Engineer: The target is a type II toxin-antitoxin system mRNA interferase toxin of the RelE/StbE family: MTKIEIKRDVERYLEKNLSIAEDIIDKIKKCLGEYLFVNINSCNKHELKGNCKGFWRLHVPHDHVVIYVIEGAEPNRYAAVLKIMTEKKYHNWLKSC

The starting binder is a nanobody, numbered sequentially along its chain: QVQLVESGGALVQPGGSLRLSCAASGRTSSISVIKWYRQAPGKEREWVAYINLTFGLKLYEDSVKGRFTISRDDARNTVYLQMNSLKPEDTAVYYCAASVKSRGRRTYYWGQGTQVTVSS

Co-folded model of the target and the binder:
Amino acid sequence: MTKIEIKRDVERYLEKNLSIAEDIIDKIKKCLGEYLFVNINSCNKHELKGNCKGFWRLHVPHDHVVIYVIEGAEPNRYAAVLKIMTEKKYHNWLKSC
Amino acid sequence: QVQLVESGGALVQPGGSLRLSCAASGRTSSISVIKWYRQAPGKEREWVAYINLTFGLKLYEDSVKGRFTISRDDARNTVYLQMNSLKPEDTAVYYCAASVKSRGRRTYYWGQGTQVTVSS
């Protein structure tokens, strides 16, 4: 399983939303740990465009989205999860790209 | 299918330390998450700490952050809660709970609790 880094702001969000956190963490572990560089249907991961190129998004349960980047050097590349937000906030956040 | 037994609860002075244990037995390979909860007299049960056993993520409730540390010993199927700088408001029965996910559903298994009393 590939390393996953969870940034402080994301940890705080999960601590404040523990009722949904387990489902979200399960999805992160699967899609960014087990299948970071492998396409599987249940892990629709997309690199963002424009000024946000280099950022990726993963849809997670409870109508949430995580924003992550790929960090590290070969052969030890990994996901760093930078942001988590509702889908509604994500669409608004995209305007600031 | 999963049994949890807490231990280590005691009477301790303010500023003291305790380590609680949550020993798991049964189908322990199916456990993905262990949480600690506590319940003070006349209050609702509240979460305290969380550990993802596969991934290593640890989460803490704000009032215990910096004082409590959750950890694990895979060889003994045991999760610990190290409690430092204890305060009277930490007085409670402490419970561990294991989360097992199957077919999109979570089942929780609970221990019987261990009493922690912080008093001079």

Analyst: Every structure and binding outcome discussed here is a computational prediction, not a measurement.

Engineer: Does Y50→R, in the binder's CDR2, reduce binding to the target?

Analyst: Yes, predicted binding drops sharply. Y50 rests against the target's E22 and I25, and with arginine there is no reliable bound pose. Arginine could in principle pair with E22, but it is probably a poor substitute for an aromatic ring beside the nonpolar I25. The starting design remains the current lead.

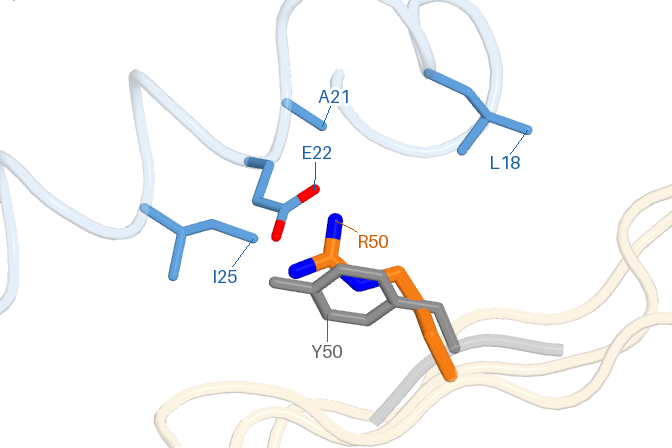
Y50→R with target L18, A21, E22 and I25, showing the old side chain in gray, the new one in orange and target residues in blue. Here and below, any dashes link polar atoms that lie close in one sampled model; a bond that most other predictions lack is treated as absent in the text.

Engineer: Assuming the Y50→K + Y108→F variant were built, would it beat the current lead?

Analyst: Probably not; it should fall far short. Lysine removes the ring at 50, while phenylalanine removes the hydroxyl that lets Y108, in CDR3, hydrogen-bond to target E22. The variant cannot be placed confidently, and either mutation could be responsible.

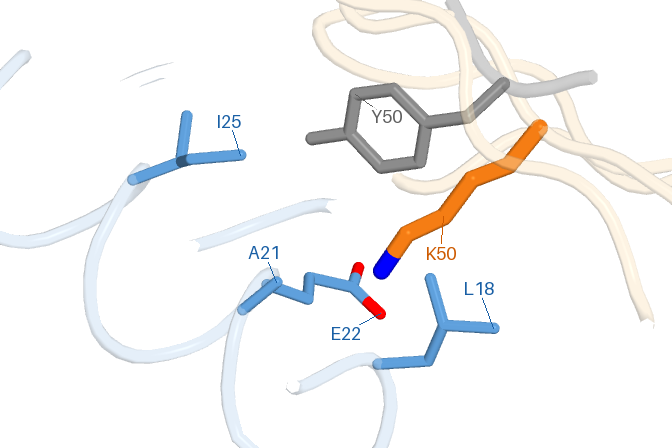
Y50→K beside target L18, A21, E22 and I25.

Engineer: Might K101→R, in CDR3, be expected to bind more poorly?

Analyst: Yes, poorer binding is expected. K101 forms a salt bridge with target D26. Arginine keeps the positive charge, yet the pose becomes uncertain. Its broader tip may fit less well, though the contacts do not establish that.

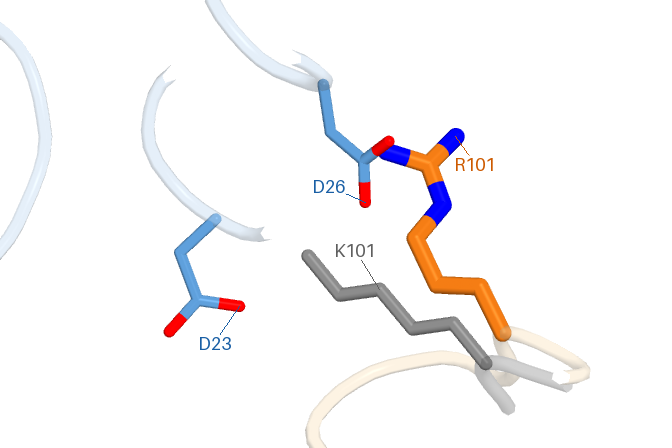
K101→R near target D23 and D26.

Engineer: Does K35→R, in CDR1, reduce binding?

Analyst: Yes, the predicted loss is large. K35 makes a salt bridge with target E22, and the arginine variant has no dependable pose. Charge is again preserved, which suggests that the size and shape of the side chain matter too.

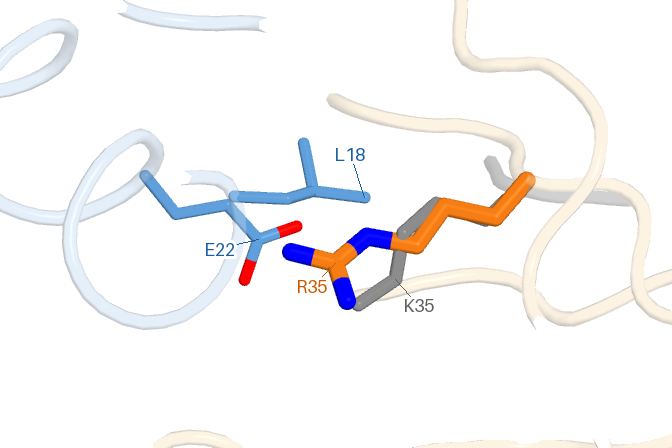
K35→R with target L18 and E22.

Engineer: If L57→N were built, would it bind better than the current lead?

Analyst: Probably not; it is predicted to be much weaker. L57, in CDR2, lies against target I6, E11 and I25. Asparagine leaves the binding mode unresolved, plausibly because a polar amide is a poor partner for two isoleucines.

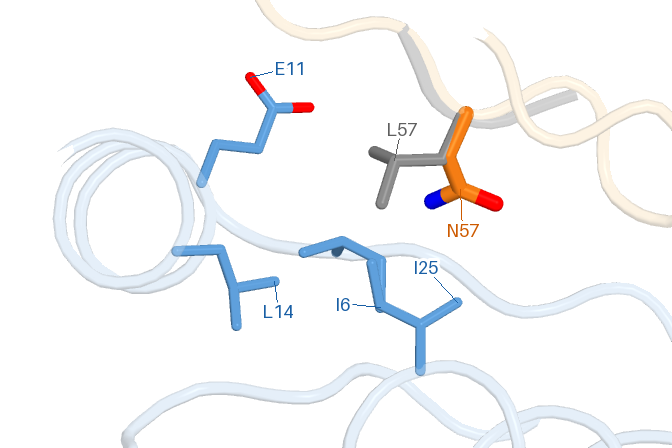
L57→N laid onto the earlier design's pose, with target I6, E11, L14 and I25.

Engineer: Might T54→Y + S99→Y bind more poorly?

Analyst: Yes, much poorer binding is expected. T54, in CDR2, touches target K29, while S99, in CDR3, only grazes E22. With two tyrosines, no convincing complex emerges. Crowding is possible, but I cannot assign it to either position.

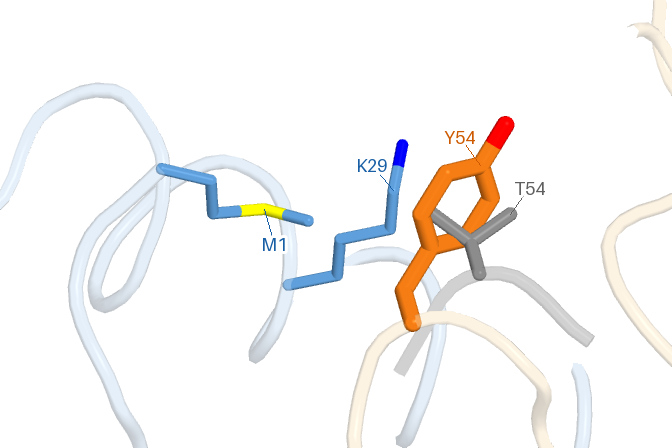
T54→Y beside target M1 and K29.

Engineer: Does F55→L, in CDR2, reduce binding?

Analyst: No, it greatly increases predicted binding. F55 contacts target I4 and I25, whereas leucine settles against K29. That exchange alone does not explain so large a gain, but a smaller, still hydrophobic side chain may let the loop sit more comfortably. This variant becomes the current lead.

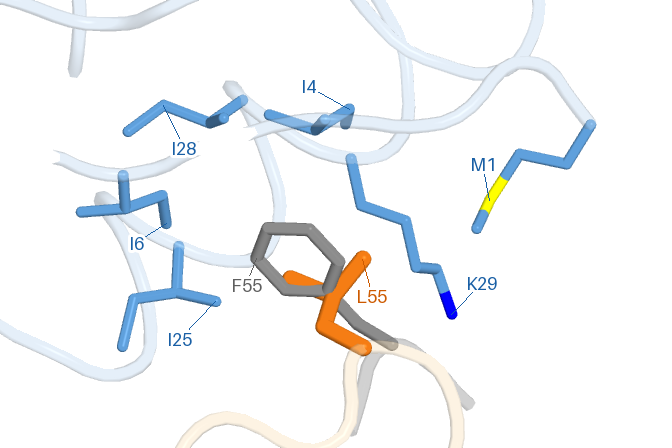
F55→L among target M1, I4, I6, I25, I28 and K29.

Engineer: Assuming V33→K were added, would it beat the current lead?

Analyst: Probably not; predicted binding falls far short. V33, in CDR1, sits against target E22. Lysine offers the complementary charge, but the variant has no trustworthy pose. There may be too little room for such a long side chain.

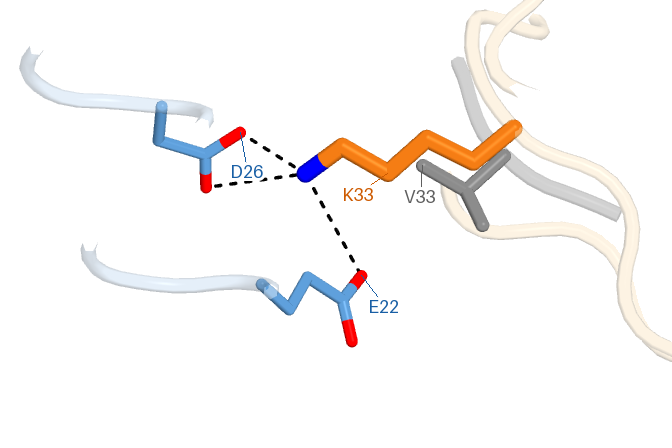
V33→K near target E22 and D26.

Engineer: Might T54→I be expected to weaken binding?

Analyst: No; binding should be similar. Isoleucine touches target M1 and K29 just as threonine does, so the hydroxyl seems dispensable. Elsewhere, binder L59 loses contact with target L14 at no evident overall cost. The current lead keeps T54.

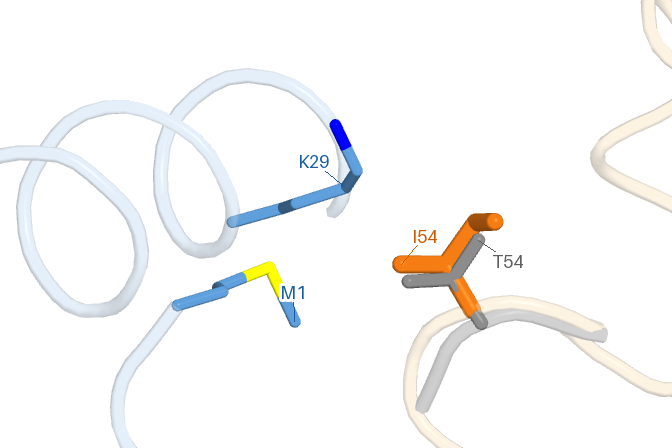
T54→I with target M1 and K29.

Engineer: Does V33→S + Y50→W reduce binding?

Analyst: No, predicted binding increases. Serine hydrogen-bonds to target E22, which valine only rests against, and the larger ring at 50 covers L18 and E22 where tyrosine contacts I25.

The neighbors adjust as well. Binder S32 gains a hydrogen bond to E22, K35 reaches target L18, and L55 reaches I25. Meanwhile, E22 loses its salt bridge with K35 and its hydrogen bond with Y108, and binder T54 parts from M1. Neither mutation can take the credit alone, and both join F55→L in the current lead.

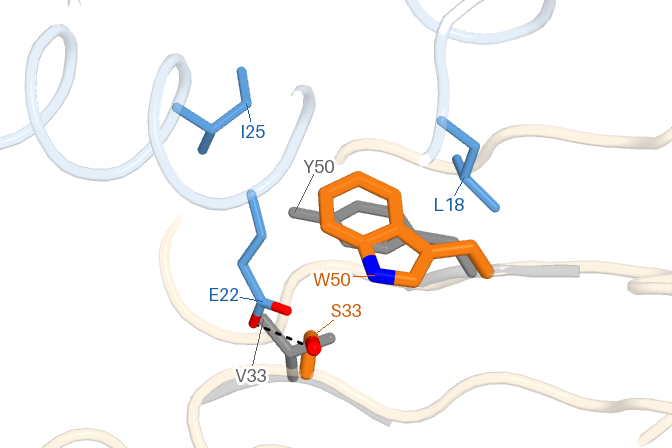
V33→S + Y50→W with target L18, E22 and I25.

Engineer: If L55→Y were built on that, would it bind better?

Analyst: Probably not; it should be far weaker. L55 lies against target I25 and K29. Tyrosine instead contacts I4 and I6 and hydrogen-bonds to the I4 backbone. As with phenylalanine, an aromatic ring seems to suit this spot less well than leucine, even with an added hydrogen bond.

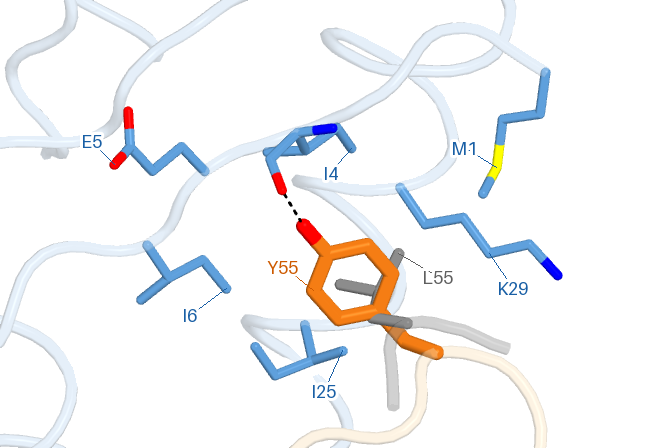
L55→Y among target M1, I4, E5, I6, I25 and K29.

Engineer: Might L55→T bind more poorly?

Analyst: Yes, a large loss is expected. Threonine keeps the contact with target K29 but loses I25. It is probably too short and polar to replace leucine's hydrophobic surface, so simply shrinking this residue does not help.

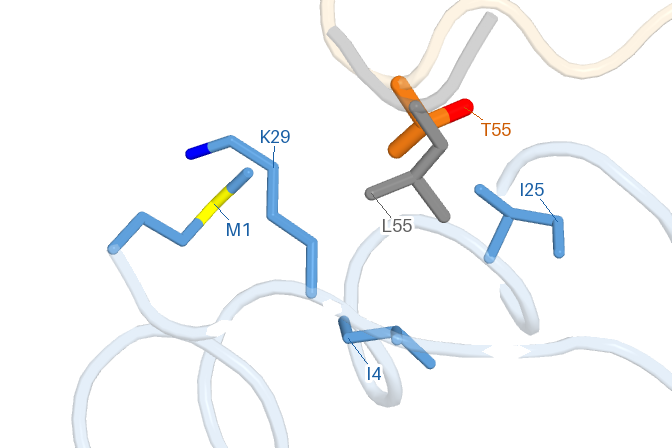
L55→T beside target M1, I4, I25 and K29.

Engineer: Does S33→K reduce binding?

Analyst: Yes, severely, according to the prediction. Serine's hydrogen bond to target E22 is removed, and the binder's placement becomes uncertain. Lysine fares badly in place of both valine and serine, which points to a need for a small residue here.

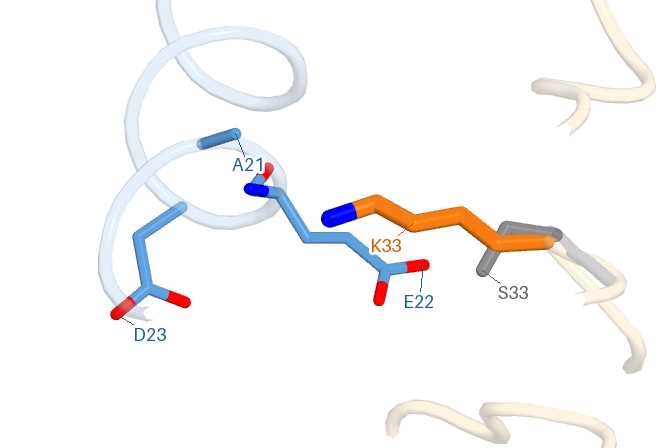
S33→K laid onto the earlier design's pose, with target A21, E22 and D23.

Engineer: Assuming the L55→E variant were built, would it beat the current lead?

Analyst: Probably not; it is expected to trail far behind. Glutamate might seem a natural partner for target K29, but no reliable pose supports that pairing. Leucine also covers I25, and placing a charge against that nonpolar surface is likely to be costly.

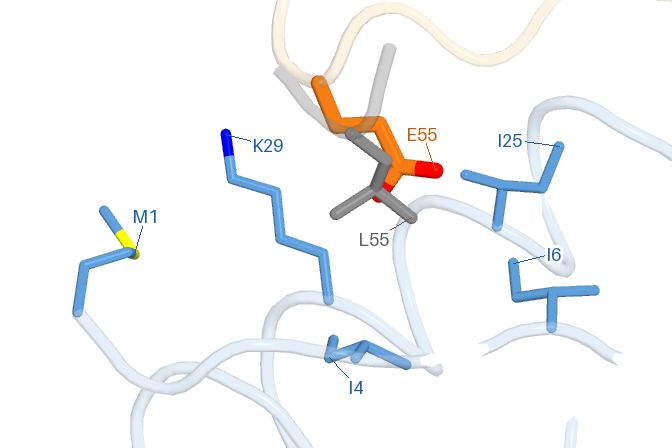
L55→E among target M1, I4, I6, I25 and K29.

Engineer: Might N52→D, in CDR2, be expected to bind more poorly?

Analyst: No; it should bind better. Asparagine touches target I25, whereas aspartate lies against K29 and forms a salt bridge with it. The benefit plausibly comes from adding a complementary charge with almost no change in size.

Binder K35 also recovers its salt bridge with E22, W50 reaches I25, and T54 regains M1. Binder S32 loses its hydrogen bond to E22, and target E15 loses contact with framework W47 but is no longer close to the like-charged D62. The current lead now includes N52→D.

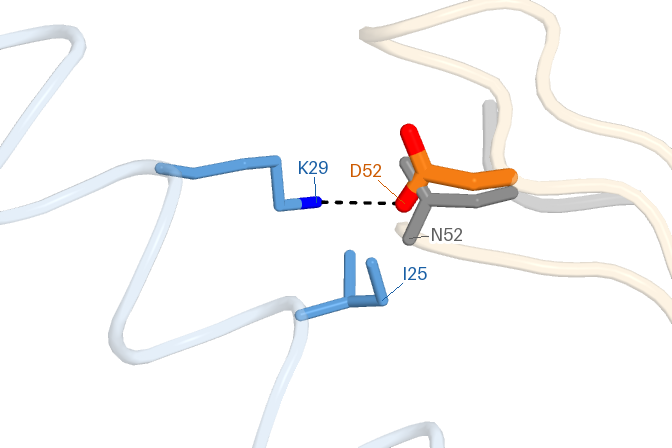
N52→D with target I25 and K29.

Engineer: Does T54→D reduce binding?

Analyst: No, predicted binding holds. Aspartate keeps the contact with target K29 and adds a salt bridge, but gives up M1, while binder K65 comes near the like-charged target R12. With D52 already pairing with K29, a second acid may add little. The mutation is not carried forward.

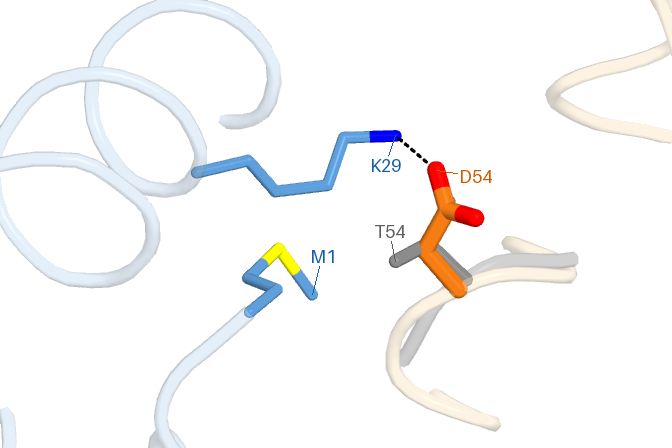
T54→D near target M1 and K29.

Engineer: If T54→M were built, would it outperform the current lead?

Analyst: Probably not; they should be about even. Methionine touches the same target residues as threonine, M1 and K29. Together with isoleucine and aspartate, this suggests a tolerant position. T54 stays.

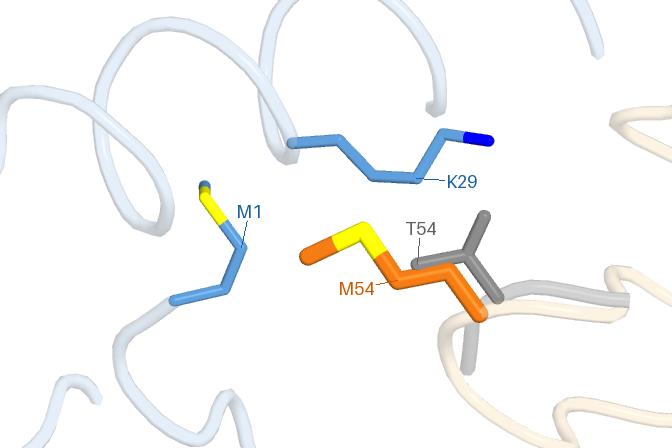
T54→M beside target M1 and K29.

Engineer: Might L55→Q + R106→N bind more poorly?

Analyst: Yes, far poorer binding is expected. Glutamine retains leucine's present contacts with target I4 and K29 and hydrogen-bonds to the backbone of T2 and I4, though binder T54 loses K29. In CDR3, R106 forms salt bridges with target E22, D23 and D26, while asparagine only brushes E22 and D26. Losing those bridges is a plausible cause, but a polar residue at 55 may also contribute.

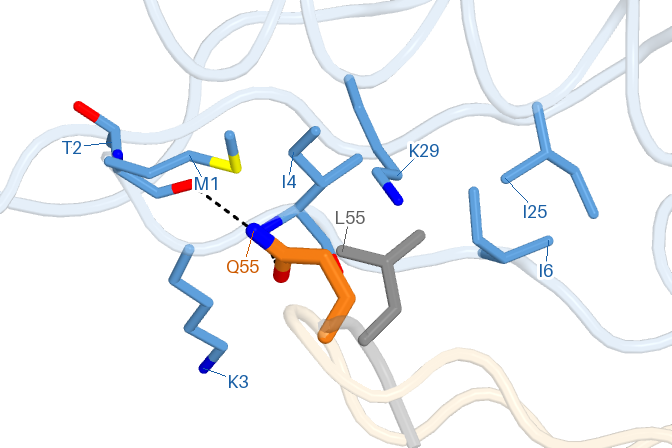
L55→Q among target M1, T2, K3, I4, I6, I25 and K29.

Engineer: Does R106→I + Y108→D reduce binding?

Analyst: Yes, predicted binding is weaker. Isoleucine still rests on target E22 but cannot form arginine's salt bridges. Aspartate replaces Y108's hydrogen bond and packing against E22 with a nearby negative charge. Both changes look ill-suited to this acidic patch, though their effects cannot be separated.

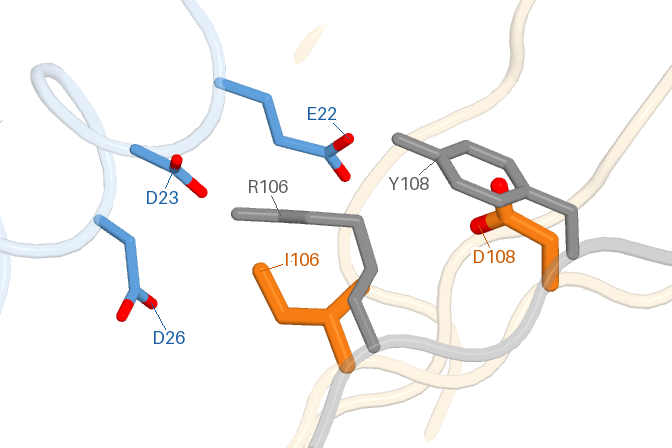
R106→I + Y108→D with target E22, D23 and D26.

Engineer: Which design ranks highest overall?

Analyst: The one carrying V33→S + Y50→W + N52→D + F55→L, which has a confidently modelled interface and is predicted to bind far better than the start: QVQLVESGGALVQPGGSLRLSCAASGRTSSISSIKWYRQAPGKEREWVAWIDLTLGLKLYEDSVKGRFTISRDDARNTVYLQMNSLKPEDTAVYYCAASVKSRGRRTYYWGQGTQVTVSS

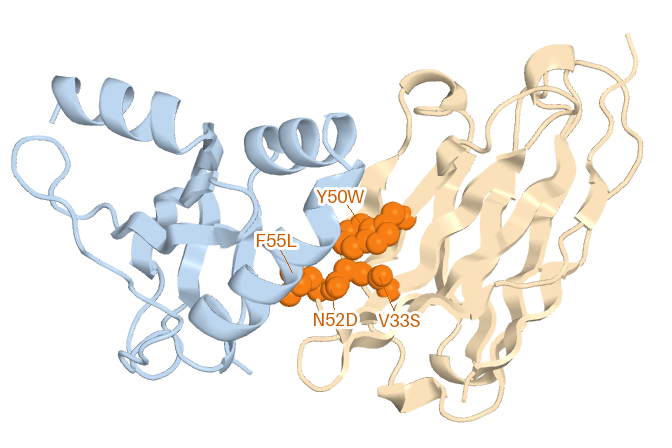
The whole final complex, with the target in pale blue, the binder in pale orange and the side chains that differ from the start as orange spheres.

Engineer: What does this target want from a binder?

Analyst: The predictions favor positive charges and hydrogen-bond donors facing the acidic helical patch of E22, D23 and D26. Binder K35 pairs with E22, K101 pairs with D26, and R106 spans the patch, while the hydroxyls of S33, S99 and Y108 bond to E22. Further along, target K29 is well served by aspartate at 52.

They also favor hydrophobic cover next to these charges: an aromatic ring at 50 and leucine at 57 over target I25, and leucine at 55 against I4 and K29. W47 and L59 cover target L18, and Y60's backbone and K65 engage E15, although no variant tests those binder positions. Position 54 accepts several kinds of side chain.

The predictions argue against lysine at 33, a positive charge at 50, asparagine at 57, and aromatic, polar or charged replacements for leucine at 55. Both variants that remove R106 also lose ground, though each carries a second mutation. Even arginine for lysine at 35 or 101 is disfavored, so a complementary charge appears to help only when its side chain also fits.